The target is a Hedgehog/Intein (Hint) domain-containing protein from Paracoccaceae, possibly just one domain of it: MTRSIHDSLLTRNTTCSSSIGATTLPIGTIIYTLDGALPVEYLSPGDRIVTRAGVKKLRGVLTNRSGFQLSFDRPEVFYADGAEIRAI

The starting design is a 68-residue helical minibinder: PSKLKKVLKFLEFLLKRIKRMAKSKKIKDRADKVLDLVKEIEKTGGDKDELEKAFDMWGKIQEEADKQ

A model of the two together, with the target as the first chain:
Amino acid sequence: MTRSIHDSLLTRNTTCSSSIGATTLPIGTIIYTLDGALPVEYLSPGDRIVTRAGVKKLRGVLTNRSGFQLSFDRPEVFYADGAEIRAI
Amino acid sequence: PSKLKKVLKFLEFLLKRIKRMAKSKKIKDRADKVLDLVKEIEKTGGDKDELEKAFDMWGKIQEEADKQ
């Protein structure tokens, strides 16, 4: 696969349902939480997630064919496999 | 090592990064105080509430650093 996804860093989300402009996270992506460094598929609403602004509660997890999108009550930056990911 | 150990090491990494990158001595000193707290949590096998407090303290320091 070539660099067709290199625009993903700049991408505005193009999906039409409750898509929030956040990166879709593959199964197995490690998220830092107060329950440990957990794969994203283990997360549930209400889990306490490490963000750049401290610990925030996860509002929801949107599952699609490509993986998972995390949402919060407010825009947050969280960590996925060590990279900062913005959830809107 | 416990599940919290990996999360505590991540917090330690984040605080050390602030110490290297921040221009303000005030911010560096605040990061050092949180690092002392992290060491104490590691020694006592602290709980989620202590970990949350430490991450929240770091988060405020990070927000201040972002404004520089």

Every structure and binding outcome here comes from computation, not from experiment.

The binder sits on helices 1 and 3. From helix 1, Phe10 and Leu14 rest on the target's Tyr79, and Arg17 pairs with its Glu84. From helix 3, Lys48, Glu52 and Asp66 form salt bridges with the target's Asp35, Arg48 and Arg52 respectively, while Phe55 and Trp58 supply aromatic packing. Each candidate is compared with the parent sequence, the best design so far. Changes are always to the binder.

What happens with valine in place of Glu52 and tryptophan in place of Asp66, both on helix 3?

Result: The modelled interaction gets much weaker. Val52 still touches the target's Leu34 but loses its Val55 and Arg48, while Trp66 gives up the bridge to its Arg52. Neither new side chain can complement an arginine's charge.

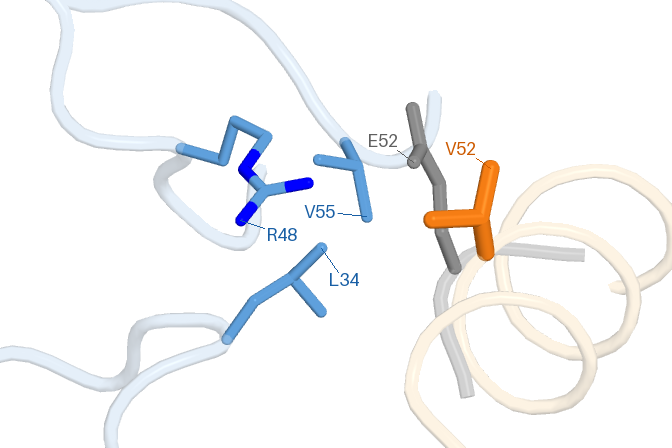
Valine in place of Glu52 near the target's Leu34, Arg48 and Val55, with the old side chain gray, the new one orange and target residues blue. These views use one predicted model apiece and draw its polar contacts as dashes; the text counts only contacts that most of the models share.

How about threonine in place of Val7, on helix 1, with tryptophan in place of Glu52?

Result: A much weaker modelled interaction. Thr7 trades contact with the target's Gly36 for a hydrogen bond to its Thr33 backbone. Trp52 keeps the nonpolar contacts but not the bridge to the target's Arg48, a plausible cost.

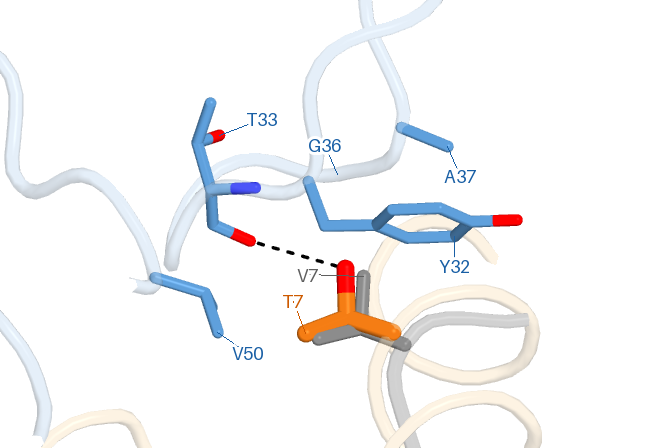
Threonine in place of Val7, with the target's Tyr32, Thr33 and Gly36.

What does helix 3 do with tyrosine in place of Asp56 and histidine in place of Asp66?

Result: The modelled interaction weakens. The hydrogen bond to the target's Val55 backbone and the bridge to its Arg52 both disappear, and neither ring finds a lasting partner.

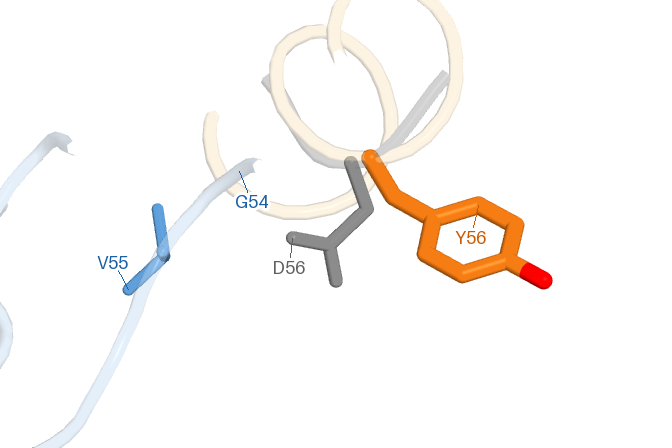
Tyrosine in place of Asp56, with the target's Gly54 and Val55.

What comes of tyrosine in place of Arg17 and glutamate in place of Asp66?

Result: This candidate's modelled interaction is far weaker. Glu66 preserves the bridge to the target's Arg52 and adds packing there. Tyr17 loses the target's Glu84 but also escapes the like charge of its Arg52. These contacts leave the size of the drop unexplained.

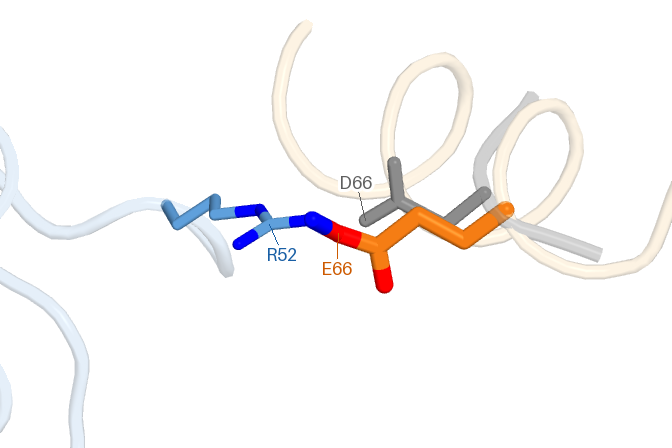
Glutamate in place of Asp66, with the target's Arg52.

What about glutamate in place of Lys33, on helix 2, and asparagine in place of Asp56?

Result: The modelled interaction gets stronger, and this becomes the parent sequence. Position 33 has no lasting target contact either way, and Asn56 keeps the hydrogen bond to the target's Val55 backbone. A neutral amide may suit that backbone better than an acid, but the contacts do not reveal which change helps.

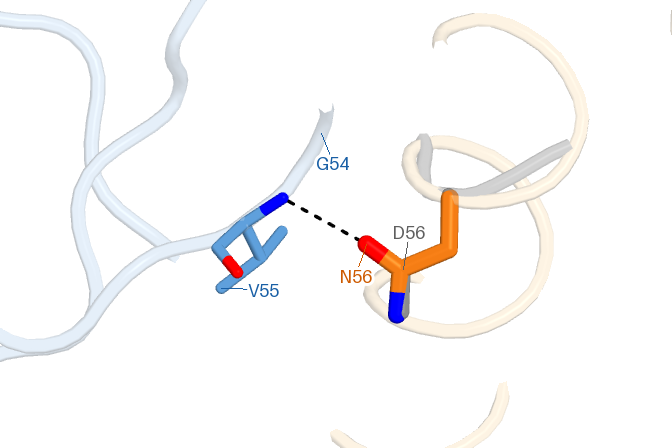
Asparagine in place of Asp56, with the target's Gly54 and Val55.

How does glutamate in place of Leu4, on helix 1, fare with phenylalanine in place of Glu52?

Result: The modelled interaction weakens sharply. Glu4 loses leucine's light touch on the target's Leu34–Gly36 loop. Phe52 retains packing without the bridge to the target's Arg48, and the binder's Lys48 and Leu51 slip off Leu34. Position 52 seems to need charge as well as packing.

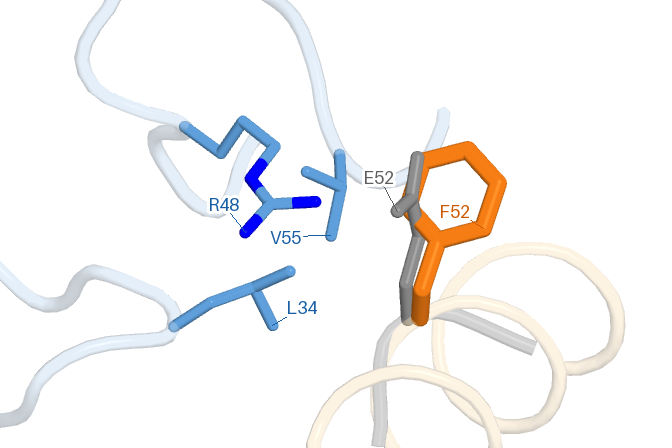
Phenylalanine in place of Glu52, with the target's Leu34, Arg48 and Val55.

What follows from arginine in place of Phe55 and leucine in place of Trp58, mid-helix 3?

Result: The modelled interaction is far weaker, and the binder cannot be placed reliably. Phe55 lay against the target's Val50 and Val55, and Trp58 against its Thr51, Arg52 and Tyr79. A charge among those valines is probably unwelcome, though the new contacts are unknown.

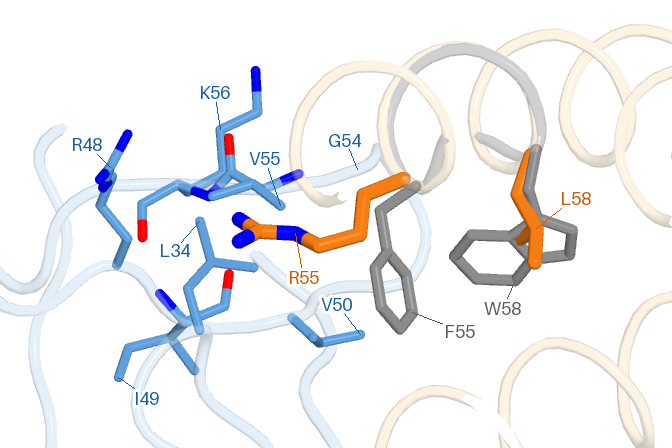
Arginine in place of Phe55 and leucine in place of Trp58, laid onto the parent's pose near the target's Val50, Gly54 and Val55.

And tryptophan in place of Val7, with glutamine in place of Lys48?

Result: The modelled interaction gets much weaker. Trp7 spreads over the target's Tyr32, Thr33, Gly36 and Ala37, while Gln48 replaces the salt bridge to its Asp35 with hydrogen bonds. The binder's Trp58 leaves the target's Tyr79. Added contacts need not mean a better fit.

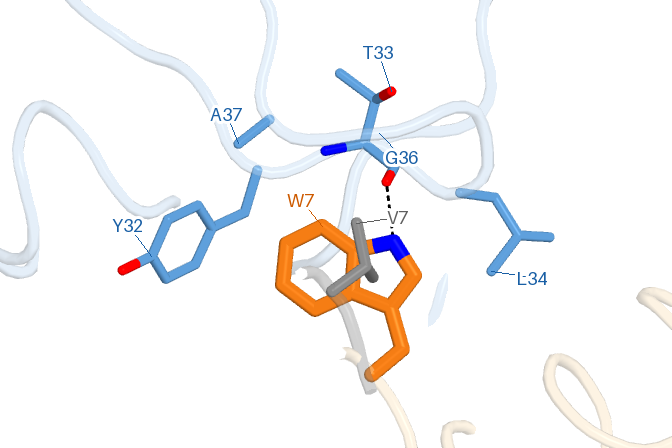
Tryptophan in place of Val7, with the target's Tyr32, Thr33, Gly36 and Ala37.

What is the effect of methionine in place of Val7 and tryptophan in place of Leu51, on helix 3?

Result: A weaker modelled interaction. Met7 reaches the target's Tyr32 as well as Gly36, but Trp51 only grazes the target's Leu34, where leucine fitted closely. The rigid ring may match that surface poorly.

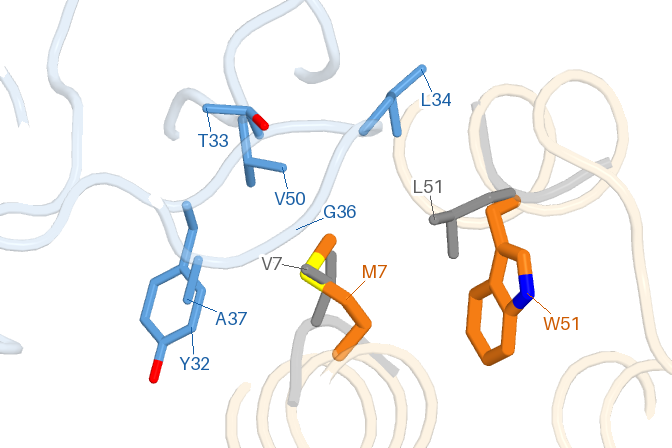
Methionine in place of Val7 and tryptophan in place of Leu51, with the target's Tyr32, Leu34 and Gly36.

What happens with histidine in place of Leu4 and serine in place of Lys48?

Result: The modelled interaction loses strength. His4 just brushes the target's Leu34. Ser48 hydrogen-bonds to the target's Arg48 but gives up Leu34 and the Asp35 bridge. As with glutamine, a neutral side chain appears a poor substitute for lysine.

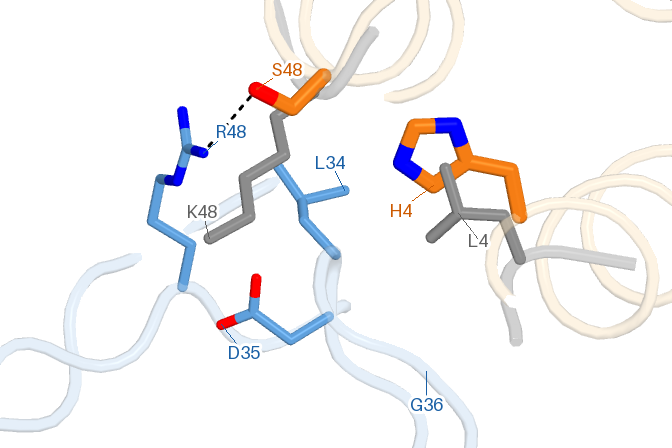
Serine in place of Lys48 and histidine in place of Leu4, with the target's Leu34, Asp35 and Arg48.

How about proline in place of Lys6, early in helix 1, and leucine in place of Ala65, late in helix 3?

Result: The modelled interaction strengthens, and both changes carry forward. Lys6 lay against the target's Ala37, whereas Pro6 only skims Ala37 and Tyr32. Position 65 stays without a lasting target contact. The contacts do not explain the gain.

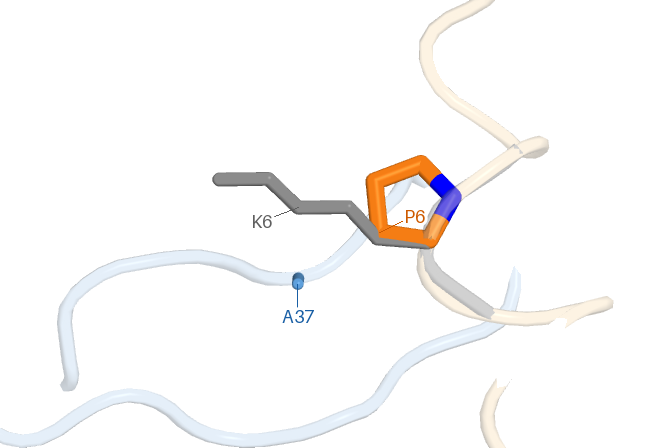
Proline in place of Lys6 near the target's Ala37, with the old binder laid onto the new pose.

What comes of valine in place of Phe55 and phenylalanine in place of Trp58?

Result: A stronger modelled interaction makes this the parent sequence. The binder's Val55 keeps the target's Val50 and Val55 and adds its Gly54. Phe58 retains only the target's Arg52. Meanwhile the binder's Phe10 reaches the target's Gly82, and Asn56 settles against the target's Val55. Smaller nonpolar side chains may let the helices sit closer.

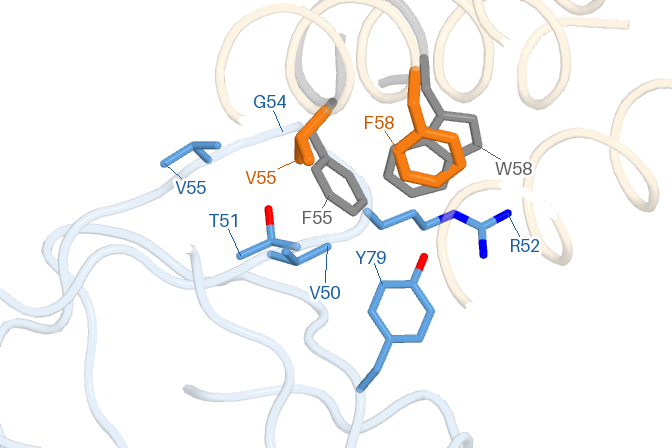
Valine in place of Phe55 and phenylalanine in place of Trp58, with the target's Val50, Arg52, Gly54 and Val55.

What does helix 1 do with glutamate in place of Lys3 and phenylalanine in place of Leu14?

Result: The modelled interaction becomes far weaker. Lys3 rested on the target's Asp35, which the like-charged Glu3 hardly reaches. Phe14 keeps the target's Tyr79, but the binder's Phe10 loses Gly82 and its Arg17 loses Glu84, suggesting a shifted helix.

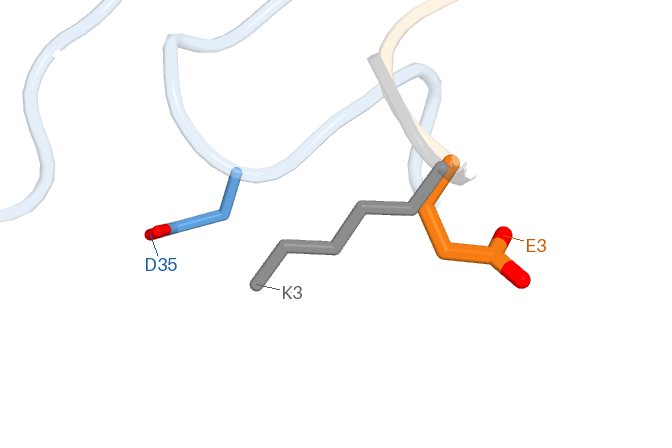
Glutamate in place of Lys3, with the target's Asp35.

And tyrosine in place of Lys3, with alanine in place of Asp66?

Result: The modelled interaction is about the same, so the parent sequence stays. Tyr3 lies against the target's Asp35 as lysine did. Ala66 drops the bridge to the target's Arg52, which therefore looks dispensable unless tyrosine compensates.

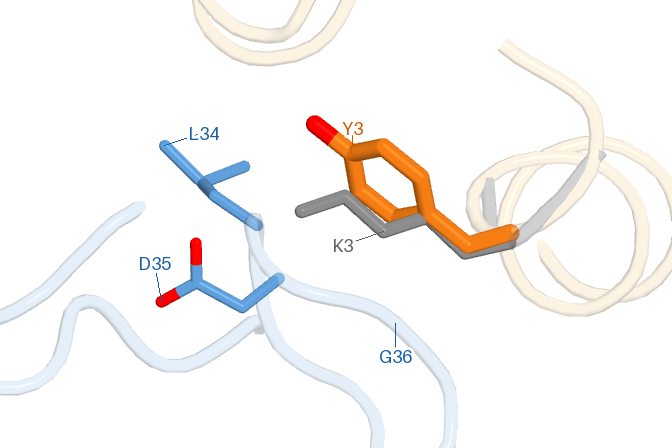
Tyrosine in place of Lys3, with the target's Leu34, Asp35 and Gly36.

How does phenylalanine in place of Leu14 fare with glutamine in place of Arg17?

Result: This candidate has a much weaker modelled interaction. Gln17 loses the bridge to the target's Glu84. Phe14 stays on the target's Tyr79, but the binder's Phe10 again leaves Gly82, and its Phe58 leaves Arg52. The repeated pattern casts suspicion on Phe14's bulk.

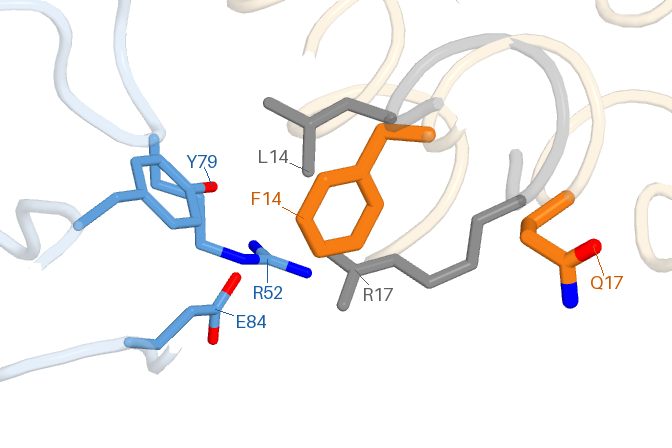
Phenylalanine in place of Leu14 and glutamine in place of Arg17, with the target's Arg52, Tyr79 and Glu84.

What about histidine in place of Lys3 and aspartate in place of Arg17?

Result: The modelled interaction holds roughly steady, and the parent sequence is kept. His3 only grazes the target's Asp35–Ala37 stretch. Asp17 loses both the bridge to the target's Glu84 and the repulsion from its Arg52, which may offset each other. Losing that bridge alone is thus unlikely to explain the earlier drops.

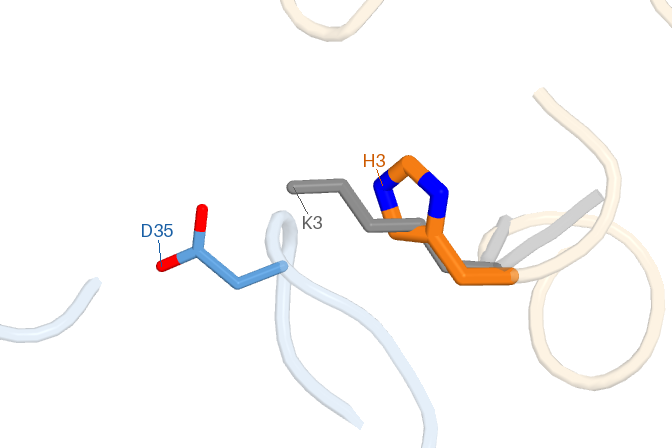
Histidine in place of Lys3, with the target's Asp35.

The best design carries Pro6, Glu33, Val55, Asn56, Phe58 and Leu65, and its modelled interaction is far stronger than the start's, with a confidently predicted interface: PSKLKPVLKFLEFLLKRIKRMAKSKKIKDRADEVLDLVKEIEKTGGDKDELEKAVNMFGKIQEELDKQ

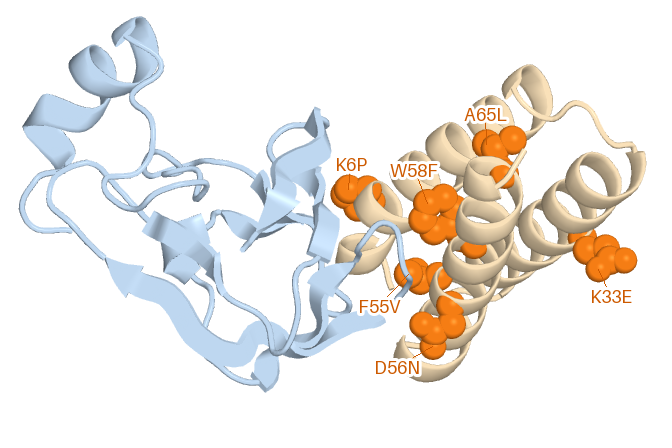
The final complex, with the target pale blue, the binder pale orange and side chains that differ from the start as orange spheres.

Because changes come in pairs, single-position lessons remain inferences. On helix 3, the predictions favor Lys48 and Glu52 opposite the target's Asp35 and Arg48, with Leu51 joining them against its Leu34. They favor a compact nonpolar residue at binder position 55 over the target's Val50, Gly54 and Val55, a small hydrogen-bonding side chain at 56, and phenylalanine at 58 against the target's Arg52. On helix 1, they favor Val7 by the target's Tyr32 and Gly36, with Phe10 and Leu14 on its Tyr79. Binder positions 3, 17 and 66 tolerate some substitutions. The predictions argue against uncharged residues at binder positions 48 and 52, arginine at 55, and added bulk at 7, 14 or 51.